Student: The target is a bacterial phosphotransferase: MTPLIDKSEIRTLIPHSGTMCLLDGVVRWDDESIVCITNTHRDANNPLRRDGQLSALHALEYGAQAAAIHGGLRARAAGTTAPPCYLAALRDAHLHVGRLDDLTSALEVRARRLFGGAGNTIYQCAISAGDTPVAEGRVTIMLRP

The starting antibody Fv is: VH: QVQLQESGPGLVKPSETLSLTCTVSGFSITDDYLHWVRQAPGKGLEWLGVIDYMGSADYNTPFTSRLTISVDTSKNQFSLKLSSVTAADTAVYYCARSDFFFTMHWGQGTLVTVSS VL: EIVLTQSPDFQSVTPKEKVTITCRASQSIGERLHWYQQKPDQSPKLLIKHASILQSGIPSRFSGSGSGTDFTLTINSLEAEDAATYYCQQVGSKPRTFGQGTKLEIK

Tutor: Every structure and binding verdict here is computed rather than measured.

Student: The first round puts histidine in place of H:Asp58 and asparagine in place of L:Arg32, numbering the heavy (H:) and light (L:) chains sequentially and leaving target residues unprefixed. The aspartate has no stable contact; the arginine rests against His96 and Thr132. Is predicted binding tighter or looser?

Tutor: Looser, with no reliable pose to show which swap is responsible. The starting design remains the template, the design each variant builds on.

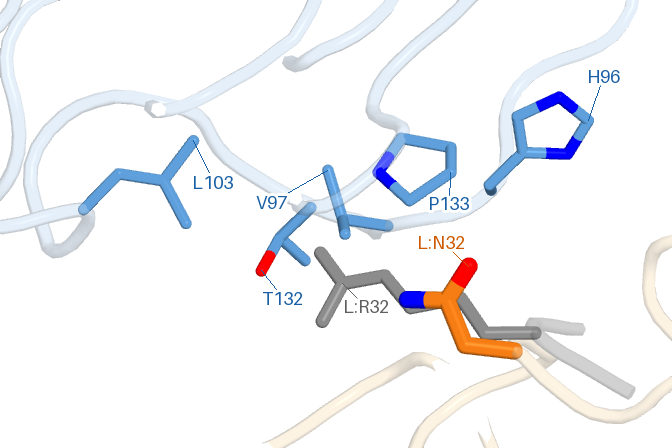
Asparagine (orange) in place of L:Arg32 (gray), with target residues including His96, Thr132 and Pro133 in blue. The close-ups each come from a single predicted structure, whose polar contacts are dashed; the text goes by what most predictions agree on, which may be fewer bonds.

Student: Next come glutamate in place of H:Tyr33 and aspartate in place of L:His50. The tyrosine hydrogen-bonds to Glu108 and the Gly130 backbone, the histidine to His96 and Glu136. How does this variant stack up against the template?

Tutor: Far behind it in predicted binding. Each swap brings negative charge toward a target glutamate, so repulsion is plausible.

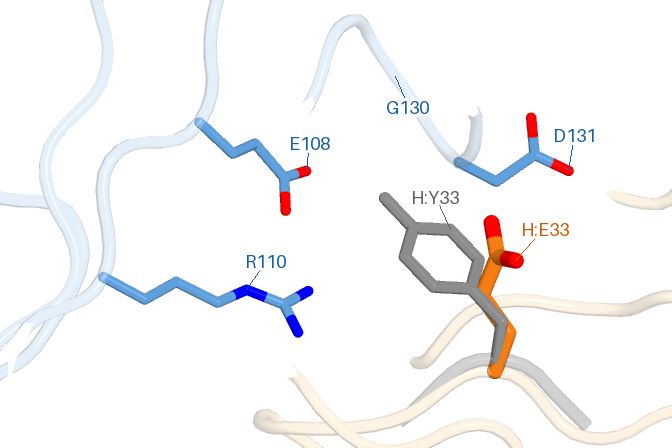
Glutamate in place of H:Tyr33, overlaid on the template's pose beside Glu108, Gly130 and Asp131.

Student: H:Asp31 forms a salt bridge with Arg28, and H:Tyr53 leans on that arginine. Do isoleucine in place of H:Asp31 and phenylalanine in place of H:Tyr53 leave affinity intact?

Tutor: No, predicted affinity drops. Isoleucine cannot keep the charge pairing, though losing the tyrosine's hydroxyl may also matter.

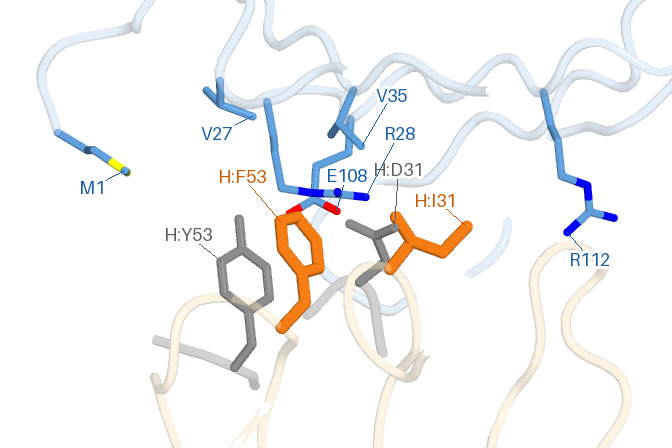
Isoleucine in place of H:Asp31 and phenylalanine in place of H:Tyr53, with Arg28 and Glu108.

Student: H:Phe100 lies along the strand from Arg110 to Arg112. Tighter or looser with tryptophan in its place?

Tutor: Looser, the prediction says. The side chain stays aromatic, so the larger ring probably fits this surface less well.

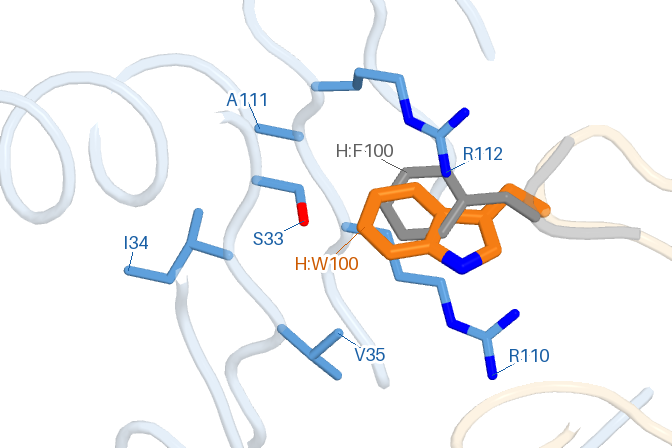
Tryptophan in place of H:Phe100, with Val35, Arg110, Ala111 and Arg112.

Student: How does asparagine in place of L:Arg32 compare on its own, giving up the arginine's packing against His96 and Thr132?

Tutor: Roughly level in modelled binding, so the template stays. The asparagine hydrogen-bonds to the Pro133 backbone while L:His50 loses its bond to His96, perhaps an even trade. The first round's decline therefore seems to involve H:His58, alone or in combination.

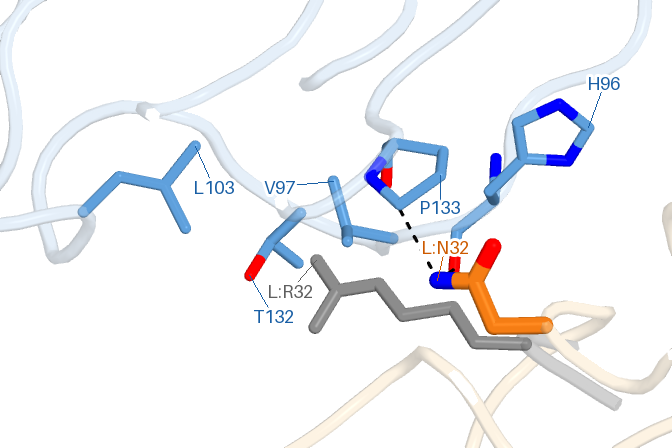
Asparagine in place of L:Arg32, with His96, Thr132 and Pro133.

Student: Now take isoleucine in place of H:Thr30, asparagine in place of L:Glu31 and leucine in place of L:Val91. The threonine's backbone hydrogen-bonds to Arg28, the glutamate grazes Leu95 and His96, and the valine touches Pro133. Is affinity unchanged?

Tutor: No, predicted affinity actually increases, and this becomes the template. H:Ile30 packs against Arg28, L:Asn31 hydrogen-bonds to His96 and the Leu95 backbone, and L:Leu91 keeps the Pro133 contact. Added packing or hydrogen bonding could be responsible, but no swap can be credited alone.

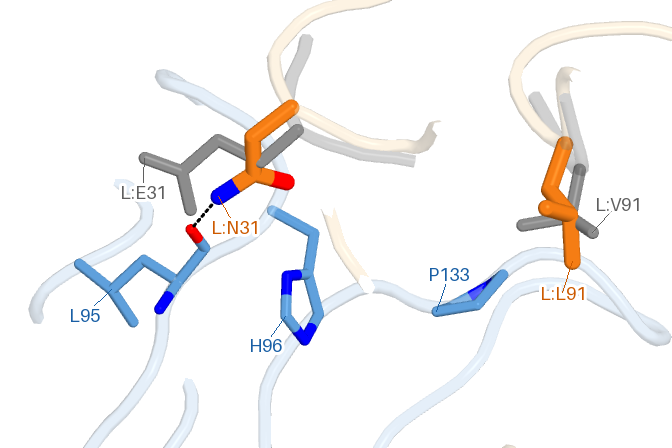
Asparagine in place of L:Glu31 and leucine in place of L:Val91, with Leu95, His96 and Pro133.

Student: What about asparagine in place of H:Asp31, Arg28's salt-bridge partner, with tyrosine in place of H:Phe102, which covers Ala126, Ser128 and Pro133? Tighter or looser?

Tutor: Much looser, as computed. The amide lacks the charge that suits Arg28, and the added hydroxyl may be hard to bury.

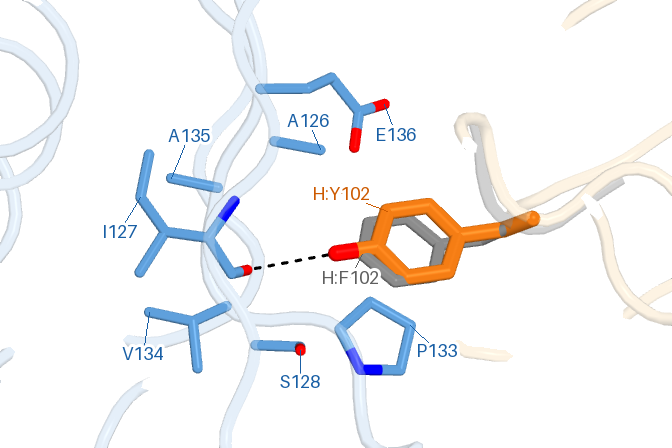
Tyrosine in place of H:Phe102, with Ala126, Ser128 and Pro133.

Student: H:Asp99 only brushes Arg110, and L:Ile53 sits against His94. Where do tryptophan in place of H:Asp99 and threonine in place of L:Ile53 leave the design?

Tutor: Far behind the template in predicted binding. Tryptophan might crowd or reshape the heavy chain's third binding loop, while threonine offers His94 less nonpolar surface.

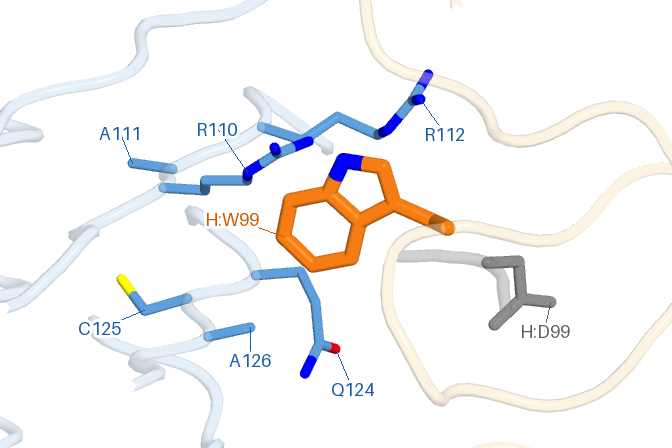
Tryptophan in place of H:Asp99, with Arg110, Arg112 and Gln124.

Student: L:Arg96 makes a salt bridge with Asp131 and hydrogen-bonds to its backbone and to Thr132. Does serine in its place leave affinity intact?

Tutor: No, expected affinity drops sharply from this swap alone. Short, neutral serine presumably cannot reach the acidic loop or complement its charge.

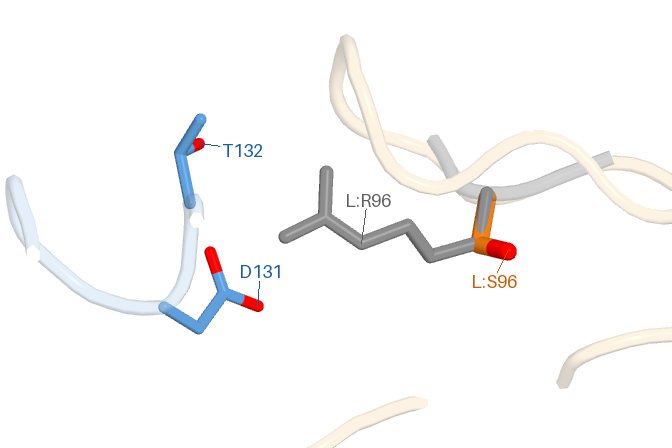
Serine in place of L:Arg96, with Asp131 and Thr132.

Student: Next are glycine in place of H:Val50, proline in place of H:Phe101 and valine in place of H:Phe102. H:Val50 skims Asp131, H:Phe101 meets Gln124, and H:Phe102 covers Ala126, Ser128 and Pro133. Tighter or looser?

Tutor: Far looser in the prediction. Removing the rings probably strips away packing, and proline and glycine could each disturb the backbone.

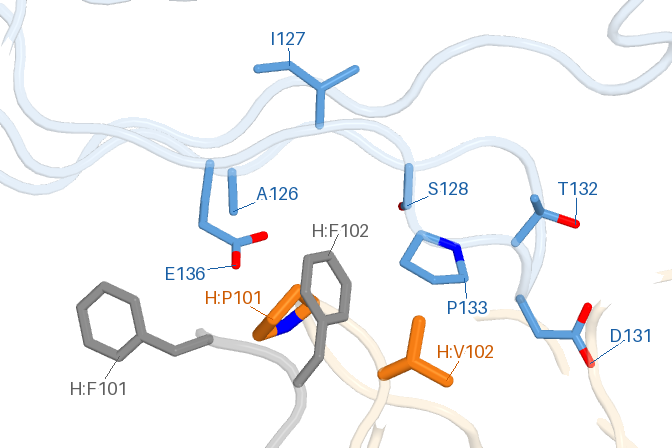
Proline in place of H:Phe101 and valine in place of H:Phe102, with Ala126, Ser128 and Pro133.

Student: Consider serine in place of H:Phe102 on that same patch, arginine in place of L:Leu91 against Pro133, and valine in place of L:Lys94, which pairs with Asp131. How does that stack up?

Tutor: Far behind on computed binding. A missing ring, a charge against proline and a lost salt bridge are all possible causes.

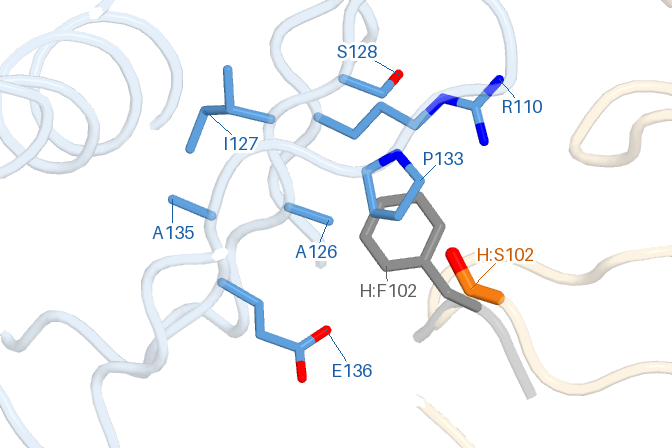
Serine in place of H:Phe102, with Arg110, Ala126, Ser128 and Pro133.

Student: Then come glutamate in place of L:Asn31, which bonds to Leu95 and His96, and glutamine in place of L:Arg32, which lies against His96 and Thr132. Does affinity stay the same?

Tutor: No, predicted affinity rises, and both swaps enter the template. L:Gln32 hydrogen-bonds to the Pro133 backbone, while the restored L:Glu31 hardly reaches His96. The heavy chain gains packing against Val35, Glu108 and Arg110, but L:Leu91 loses Pro133 and L:Arg96 its bond to the Asp131 backbone. L:Asn32 made a similar Pro133 bond without benefit, so the contacts don't clearly explain this gain.

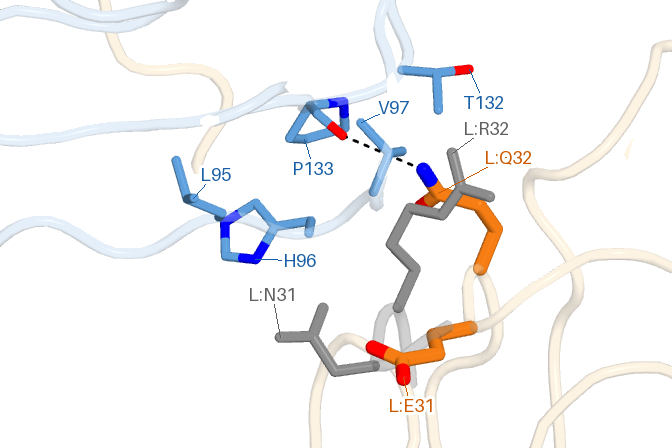
Glutamate in place of L:Asn31 and glutamine in place of L:Arg32, with Leu95, His96 and Pro133.

Student: In this template L:His50 rests against His96 and Pro133 without hydrogen bonds. Tighter or looser with asparagine in its place?

Tutor: Much tighter, as modelled, making this the template. L:Asn50 keeps that packing and hydrogen-bonds to His96 and Glu136. L:Glu31 now bonds to His96 too, although H:Phe102 loses Pro133. The compact, neutral amide seems to fit this polar spot better than the ring, perhaps letting the neighboring loop settle closer.

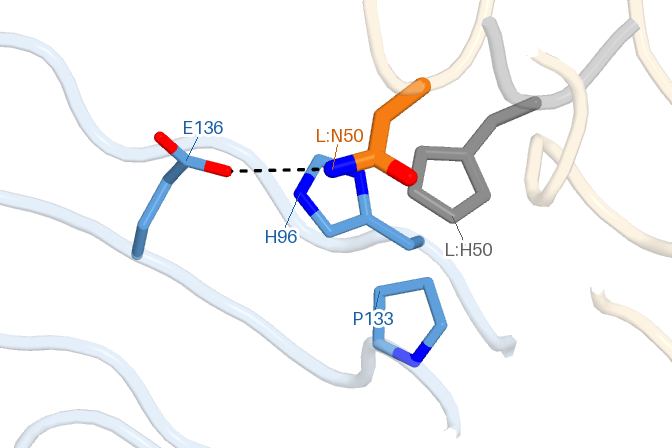
Asparagine in place of L:His50, with His96, Pro133 and Glu136.

Student: Now glycine in place of H:Phe100, glycine in place of L:Asn50 and tyrosine in place of L:Arg96. The phenylalanine spans Ser33, Val35 and Arg110 to Arg112, the asparagine bonds to His96 and Glu136, and the arginine holds Asp131 and Thr132. How does this compare?

Tutor: Far behind in predicted binding. Losing those side chains probably weakens separate parts of the interface at once, though their shares are unknown.

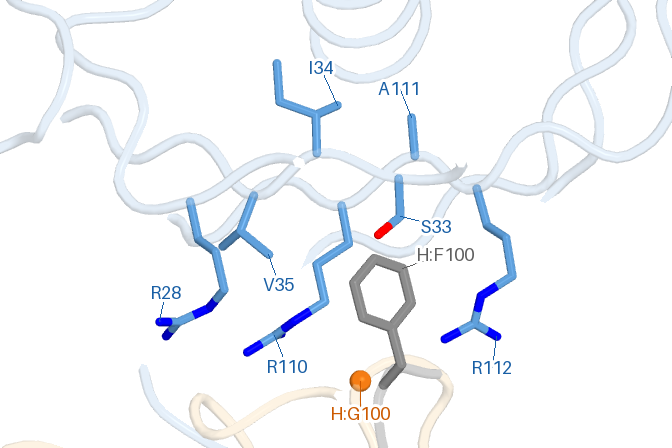
Glycine in place of H:Phe100, with Ser33, Val35, Arg110 and Arg112.

Student: H:Phe102 now touches Arg110, Ala126 and Ser128, L:Gln32 bonds to Pro133, and L:Lys49 pairs with Glu136. Is affinity intact with glutamate in place of H:Phe102, tryptophan in place of L:Gln32 and arginine in place of L:Lys49?

Tutor: No, computed affinity falls steeply. A buried charge or a crowded tryptophan could be the cause, and arginine changes shape despite keeping the charge. No dependable pose settles it.

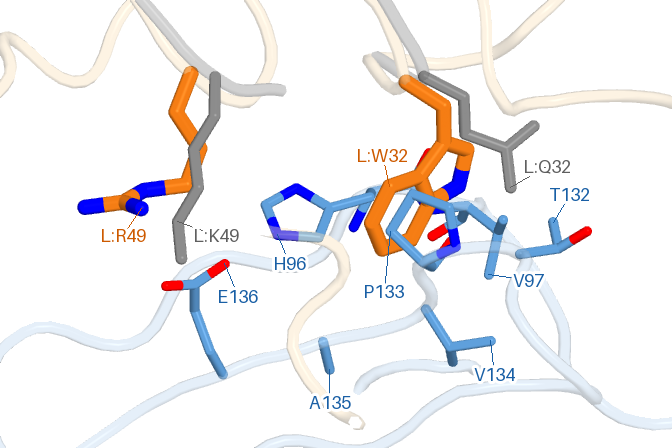
Tryptophan in place of L:Gln32 and arginine in place of L:Lys49, overlaid on the template's pose beside His96, Pro133 and Glu136.

Student: Take lysine in place of H:Tyr53, glutamine in place of H:Phe100 and glutamate in place of H:Phe101. The tyrosine now hydrogen-bonds to Glu108, H:Phe100 spans the strands around Val35 and Ala111, and H:Phe101 meets Arg112 and Gln124. Tighter or looser?

Tutor: Far looser, by prediction. Even beside charged target residues, flexible polar side chains apparently cannot replace this group of broad rings.

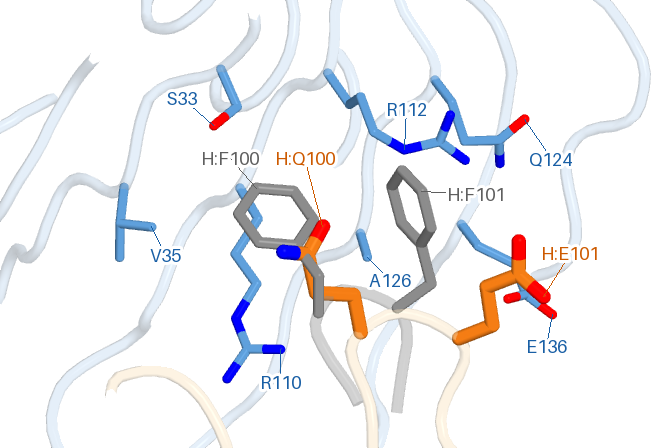
Glutamine in place of H:Phe100 and glutamate in place of H:Phe101, with Val35, Arg110, Arg112 and Gln124.

Student: Which design ranks best overall?

Tutor: The template from round thirteen, far ahead of the start in predicted binding. It carries H:Ile30, L:Gln32, L:Asn50 and L:Leu91: VH: QVQLQESGPGLVKPSETLSLTCTVSGFSIIDDYLHWVRQAPGKGLEWLGVIDYMGSADYNTPFTSRLTISVDTSKNQFSLKLSSVTAADTAVYYCARSDFFFTMHWGQGTLVTVSS VL: EIVLTQSPDFQSVTPKEKVTITCRASQSIGEQLHWYQQKPDQSPKLLIKNASILQSGIPSRFSGSGSGTDFTLTINSLEAEDAATYYCQQLGSKPRTFGQGTKLEIK

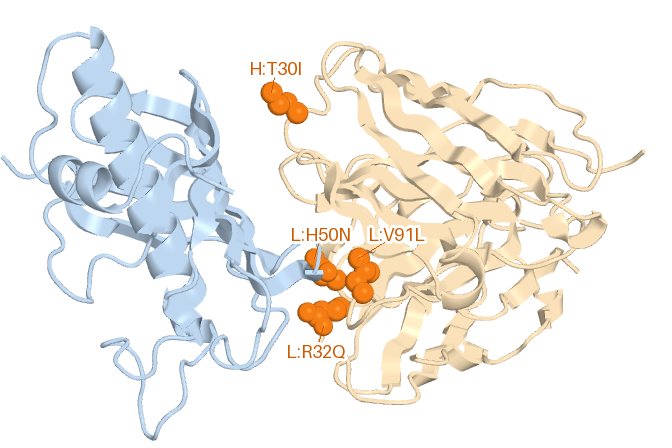
The final complex, with the target pale blue, the binder pale orange and side chains that differ from the start as orange spheres.

Student: So what does this target want from a binder?

Tutor: The predictions favor phenylalanines at H:100 to H:102 lying across the target's strands, with complementary charges around them: H:Asp31 for Arg28, L:Arg96 and L:Lys94 for Asp131, and L:Lys49 for Glu136. They also favor neutral hydrogen-bonding groups: L:Asn50 for His96 and Glu136, L:Gln32 for the Pro133 backbone, and H:Tyr33 and H:Tyr53 for Glu108. H:Ile30 and L:Leu91 supply nonpolar packing.

Single swaps support L:Asn50, L:Arg96 and H:Phe100 most directly; the rest relies on contacts and grouped swaps. The predictions argue against placing acids beside the target's glutamates, removing salt bridges, enlarging H:Phe100, or trading the central rings for small or polar side chains.